User: I have a nanobody designed against a cytosolic protein from Roseomonas.

Target sequence: MSAVRCFLDLSTAHLSDEDRALLDACAGHDTGEVLCARTPYGWFVFASEERPEISDTLWGLFQAARGQGCEYLLFDRDAPMLEDFATFEWNA

Starting nanobody: QVQLVESGGGMVQPGGSLRLSCAASGFTTKIKLSSWVRRAPGKGPEWVSTIDDDGGITYYADSVKGRFTISRDNAKNTLYLQMNSLKPEDTALYYCARFTRYPGTSLGAVHWGQGTQVTVSS

Predicted complex (target, then binder):
Amino acid sequence: MSAVRCFLDLSTAHLSDEDRALLDACAGHDTGEVLCARTPYGWFVFASEERPEISDTLWGLFQAARGQGCEYLLFDRDAPMLEDFATFEWNA
Amino acid sequence: QVQLVESGGGMVQPGGSLRLSCAASGFTTKIKLSSWVRRAPGKGPEWVSTIDDDGGITYYADSVKGRFTISRDNAKNTLYLQMNSLKPEDTALYYCARFTRYPGTSLGAVHWGQGTQVTVSS
């Protein structure tokens, strides 16, 4: 296993409720639709090169990470928002 | 030069215990997160446990919750995994992962060790 890999560090505000539910269902499982782990403040997610059954928004973020040479995303509530990507707020 | 060295693996009977260590050196930026990840034969990686930079908040996969304890000693720059009540299903190569962020960017690095083997069998 190589010693170092790059990740894109971004706000959990980029995840819809549906995206969060998907990641929670997959977290900690080696057979889930998305390879990911729960972290104290969000999710660490493998940005697969082949599109899994995920939202257009999440797939766009996978592609953004790959475009910067990163294999992973770290969604962290304390990380900055990316300007060109949708954000979601919970209201109601 | 960043180095992560895992140790403490070995063979143990079901019900036994092991303590894994991951000694870190050469880091020039603050470690944001640390995690243990395991890969069982023929399976993909499973994130076992994660701990934040000051050790106050932890997360565990359901498969190990109540049996494994992650901790860190910042003075020794070492991450630990105490594994109790071991089961054959815990047999895997266990990797240490340490996360850093590049200040002023949206990028970070995850640093991986080479792994330490844990084998649980009668």

How does it sit on the target?

Expert: All structures and binding effects here are computed predictions, not laboratory measurements. The binder's CDR3 runs along a target strand, with S106, G108, V110 and framework W112 making backbone hydrogen bonds to target D9, F7, R5 and A3, respectively. Binder L33, W47, F99 and V110 cover a hydrophobic face that includes target F7, F44, Y72 and L74. CDR2 rests around target P40, while binder K32 and R101 form salt bridges with target D76 and D9. Each trial builds on the parent sequence, meaning the best design so far.

User: Is L33G/F99S/G108Q a poorer binder than the parent sequence?

Expert: Yes, it is predicted to be far poorer, and is dropped. No reliable bound structure emerges. Shrinking L33 and F99 probably uncovers target L74, F7 and F44, while glutamine may crowd the backbone pairing at target F7.

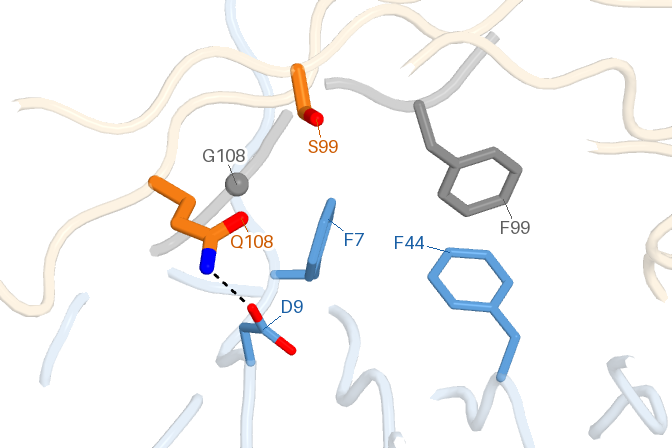
G108Q and F99S near target F7, D9 and F44, with old side chains gray, new ones orange and target residues blue. Here and below, any dashes link polar atoms that lie close in one sampled model; a bond that most other predictions lack is treated as absent in the text.

User: Does K32L/L107R hurt binding?

Expert: No, predicted binding is essentially unchanged, so the parent sequence stays. Binder position 32 loses its salt bridge to target D76, and position 107 moves from target L8 to C70. That bridge may be dispensable, or its loss may be offset.

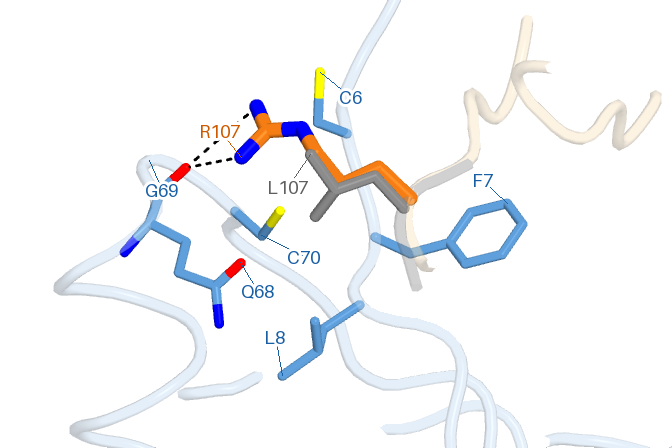
L107R beside target L8, Q68 and C70.

User: Does F99I/V110Q bring about stronger binding?

Expert: No, modelled binding weakens greatly, and neither substitution is kept. Binder I99 still contacts target F7 and F44. Binder Q110 retains its backbone bond but loses packing against target R5 and Y72, suggesting that a polar amide suits this spot less than valine.

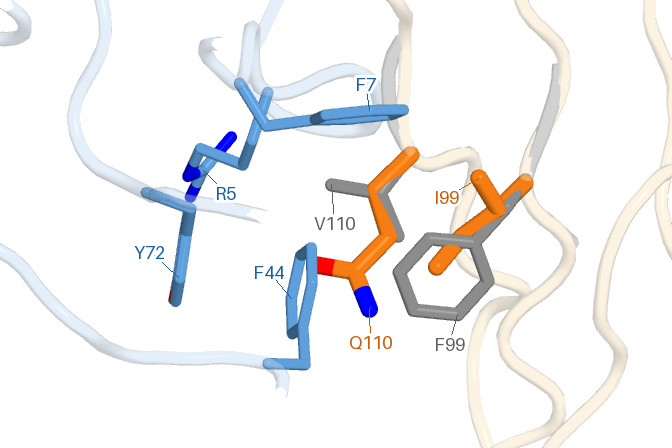
V110Q and F99I among target R5, F7, F44 and Y72.

User: Is L33I/Y59D/R101K/S106D a poorer binder?

Expert: Yes, it is expected to be poorer, and is discarded. Most contacts survive, but binder positions 33 and 50 lose target P40. The new aspartate at 106 may also be repelled by its backbone partner, target D9.

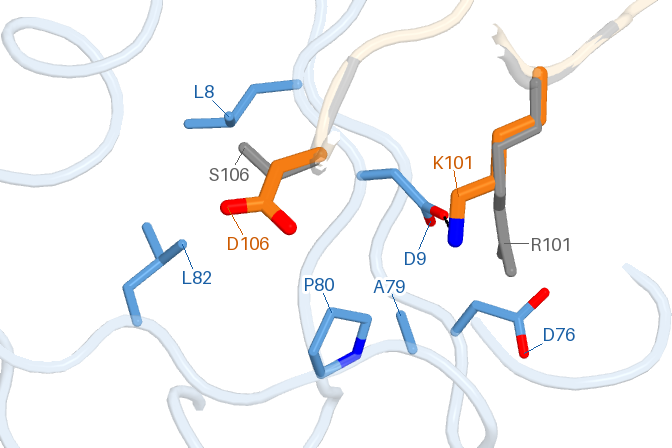
S106D and R101K near target D9, D76 and P80.

User: Does F99Y/T100S/G108A hurt binding?

Expert: Yes, it badly hurts predicted binding, so the parent sequence stands. Binder Y99 keeps target F7 and F44, S100 still only grazes F7, and A108 adds packing there, while binder L107 loses target L8. These modest changes do not explain so large a decline.

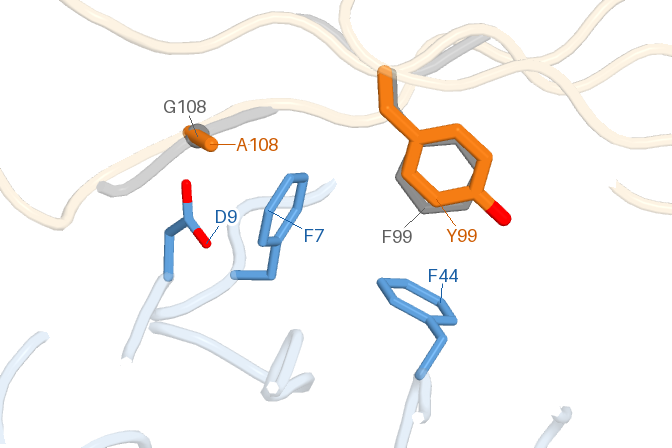
G108A and F99Y beside target F7, D9 and F44.

User: Does I57L/R101W/A109W/V110W strengthen binding?

Expert: No, computed binding weakens sharply, with no dependable placement, and the variant is dropped. Tryptophan cannot replace R101's salt bridge to target D9, and two more bulky rings may disrupt the strand pairing around target R5.

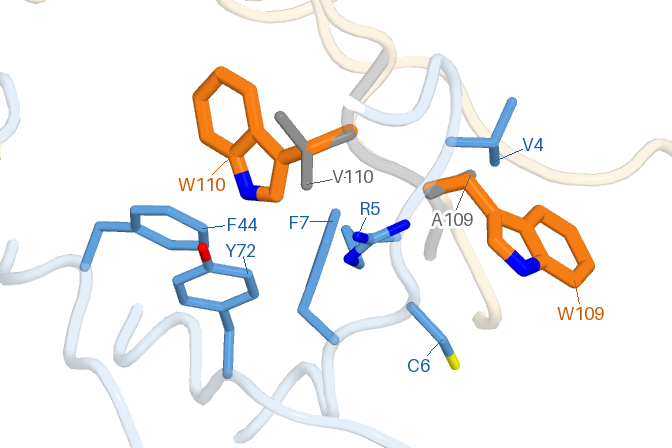
V110W and A109W near target R5, F44 and Y72, with the variant overlaid on the earlier pose.

User: Is S106H/L107H a poorer binder?

Expert: No, it is predicted to be better, and becomes the parent sequence. Binder H106 keeps serine's backbone bond to target D9, adds another hydrogen bond to that backbone, and lies against target P80 and L82. Binder H107 exchanges target L8 for contact with C6 and a hydrogen bond to Q68. Histidine's ability to both pack and hydrogen-bond plausibly suits this partly polar edge.

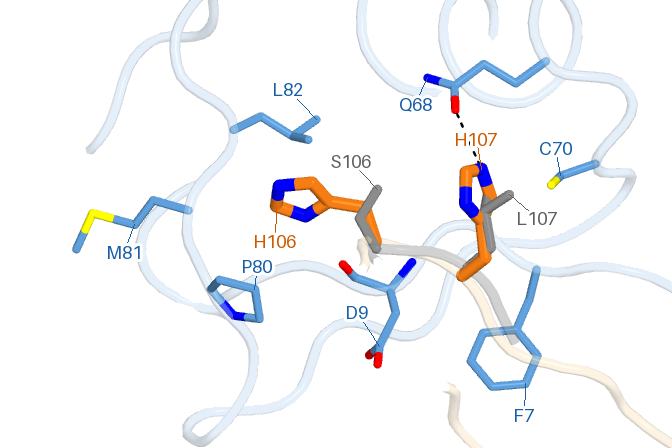
S106H and L107H among target D9, Q68, P80 and L82.

User: Does D54E/H106S/H107L hurt binding?

Expert: Yes, modelled binding suffers, so the parent sequence holds. Restoring serine and leucine removes the contacts with target P80, L82 and Q68. Binder position 54 has no stable contact either way, which points to the histidine pair as the likely difference.

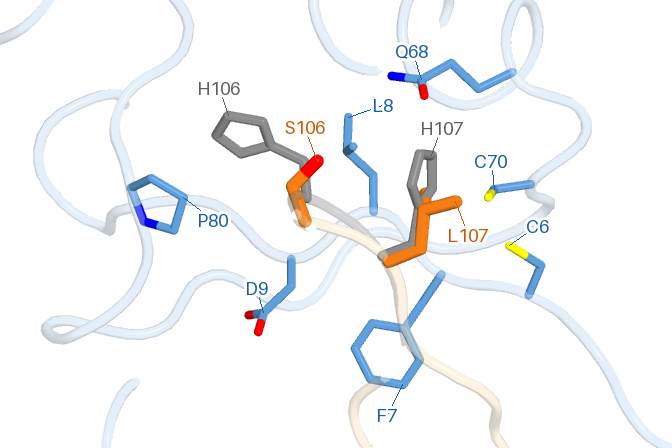
H106S and H107L near target L8, D9, Q68 and P80.

User: Does R101K/G108R produce stronger binding?

Expert: No, binding is predicted to be far weaker, and both substitutions are discarded. The complex cannot be placed with confidence. Lysine preserves the charge facing target D9 and D76, so the likelier problem is a large arginine where glycine lies close against target F7.

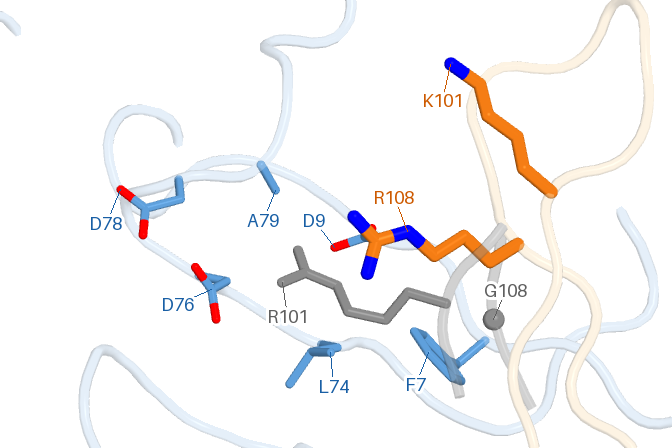
G108R and R101K near target F7, D9 and D76.

User: Is I51N/Y59R/R101K/T105D a poorer binder?

Expert: Yes, it is computed to be poorer, and is set aside. Binder R59 gains hydrogen bonds to the backbone of target T39 and P40, but K101 bridges only to target D9, losing D76. Binder positions 51 and 105 hardly contact the target, though asparagine at 51 might unsettle the nanobody's own core.

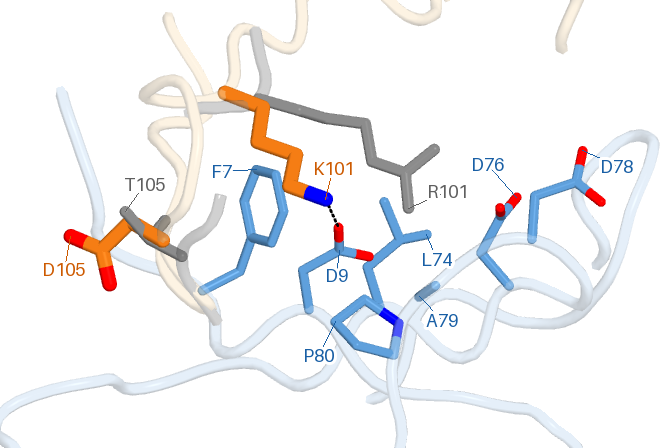
R101K and T105D near target D9, D76 and P80.

User: Does K32Y/Y59R/F99L/H107K hurt binding?

Expert: No, it helps predicted binding, and all four enter the parent sequence. Binder Y32 contacts target L74 and hydrogen-bonds to D76, where lysine no longer holds steadily. Binder R59 bonds to the backbone of target T39 and P40, despite the nearby positive charge of target R38. Binder L99 keeps target F7 and F44 covered, while K107 meets target C70 and bonds to Q68's backbone. The added hydrogen bonds may help, but no substitution is isolated.

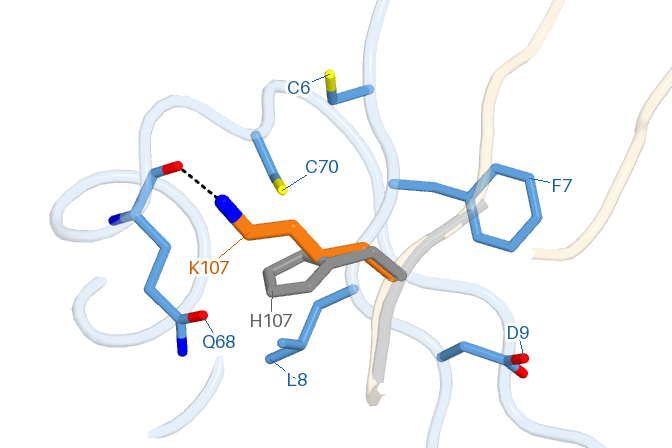
H107K beside target C6, Q68 and C70.

User: Does T50W/T100V/R101K bring about stronger binding?

Expert: Yes, stronger binding is predicted, making this the parent sequence. Binder W50 gives up threonine's hydrogen bond to target R38 but spreads across target A37, T39, P40 and F44, plausibly burying more hydrophobic surface. Binder V100 remains marginal, and K101 keeps both salt bridges. Since R101K also appears in trials that fare worse, its own effect is unclear.

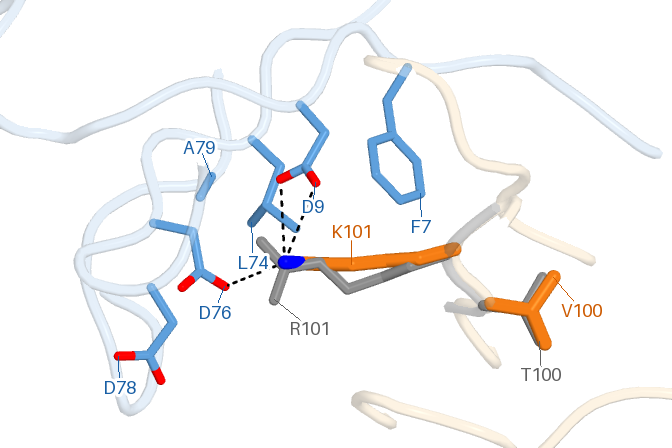
R101K and T100V near target F7, D9 and D76.

User: Is W50Q/D52L/A109D a poorer binder?

Expert: Yes, far poorer in the prediction, and it is dropped. Of tryptophan's broad contacts, glutamine keeps only target P40. Leucine loses D52's packing and its hydrogen bond to target Y41, while binder D109 settles against target V4. The nanobody shifts, perhaps because CDR2 has lost its grip.

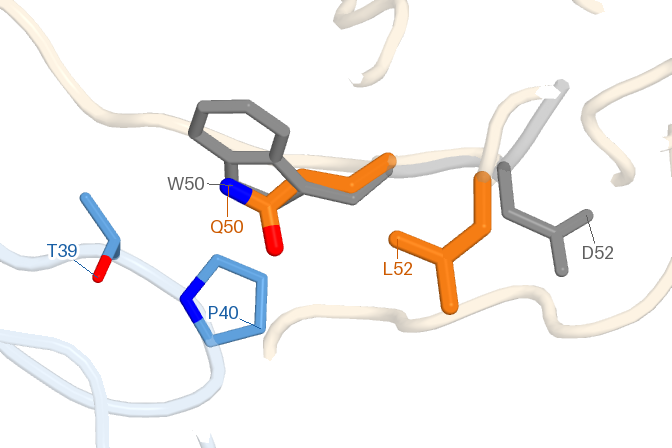
W50Q and D52L near target T39 and P40, with the old binder overlaid on the new pose.

User: Does L33Q/I57E hurt binding?

Expert: Yes, expected binding falls steeply, so the parent sequence stays. Binder position 33 loses target P40 and L74, and position 57 goes from covering target P40 and Y41 to merely brushing Y41. The nanobody moves, and its Y32 loses target D76. Polar side chains appear ill suited to this hydrophobic patch.

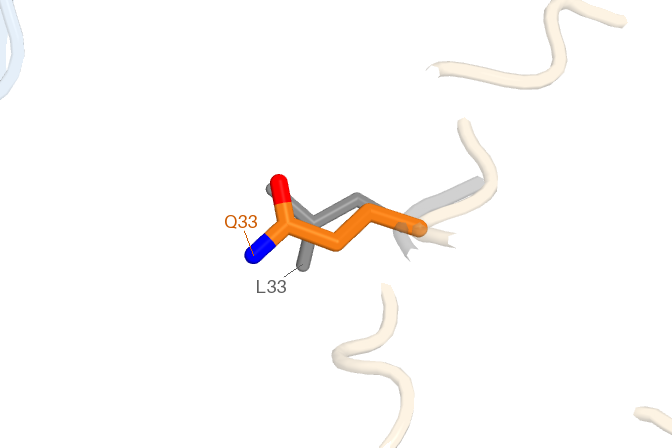
L33Q, with the old binder overlaid on the new pose and no target residue close enough to draw.

User: Does Y32N/L33I/I57T strengthen binding?

Expert: No, modelled binding weakens, and none is kept. Asparagine loses tyrosine's contacts with target Y41 and D76. Binder I33 retains only target L74, and T57 only target P40. Shorter or differently branched side chains seem unable to span these neighbors.

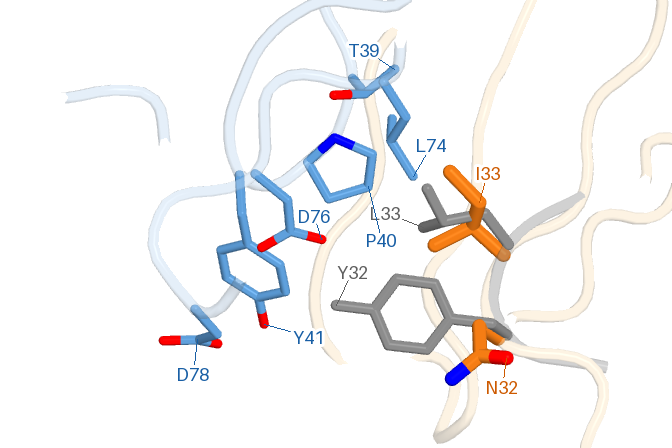
L33I and Y32N among target P40, Y41, L74 and D76.

User: Is D52M/H106V/G108L a poorer binder?

Expert: Yes, it is predicted to be much poorer, with no trustworthy bound arrangement, and is discarded. Methionine and valine cannot reproduce the side-chain hydrogen bonds to target Y41 and D9, and leucine may obstruct the close approach to target F7.

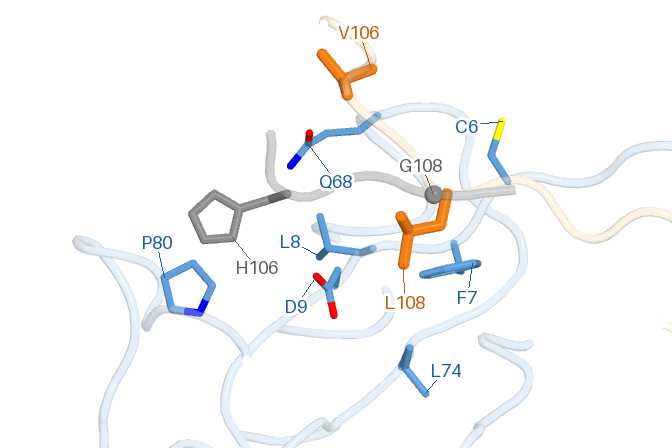
H106V and G108L near target F7, D9 and P80, with the variant overlaid on the earlier pose.

User: Which design is best overall?

Expert: The one carrying K32Y/T50W/Y59R/F99L/T100V/R101K/S106H/L107K, which is predicted to bind far better than the start, with a confidently modelled interface.

Final sequence: QVQLVESGGGMVQPGGSLRLSCAASGFTTKIYLSSWVRRAPGKGPEWVSWIDDDGGITRYADSVKGRFTISRDNAKNTLYLQMNSLKPEDTALYYCARLVKYPGTHKGAVHWGQGTQVTVSS

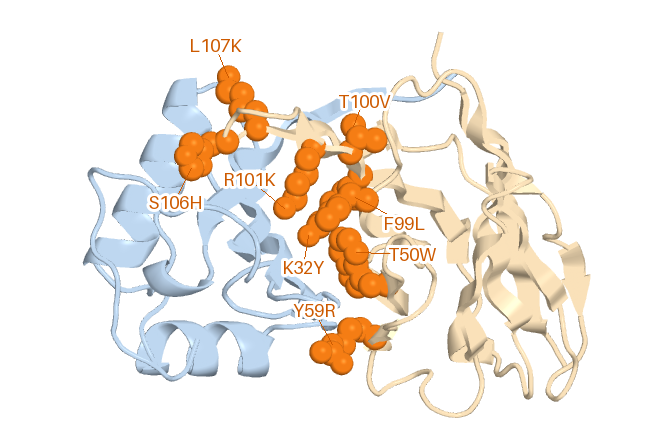
The whole final complex, with the target pale blue, the binder pale orange and side chains that differ from the start as orange spheres.

User: What does this target want from a binder?

Expert: The predictions favor backbone pairing with the target's A3 to D9 strand through binder positions 106, 108, 110 and 112, with glycine at 108 and valine at 110. They favor hydrophobic cover from binder L33, W47, W50, I57 and L99 over target F7, P40, Y41, F44 and L74.

Around that core, they favor side chains that combine packing with polar bonds: binder Y32 to target D76, D52 to target Y41, R59 to the backbone around target P40, H106 to target D9, and K107 to target Q68. A positive charge at binder 101 complements target D9 and D76.

Because substitutions come in groups, individual preferences remain inferences. The predictions argue most against replacing binder G108, putting polar or bulky residues at 110, and making the hydrophobic contacts at 33, 50 and 57 polar.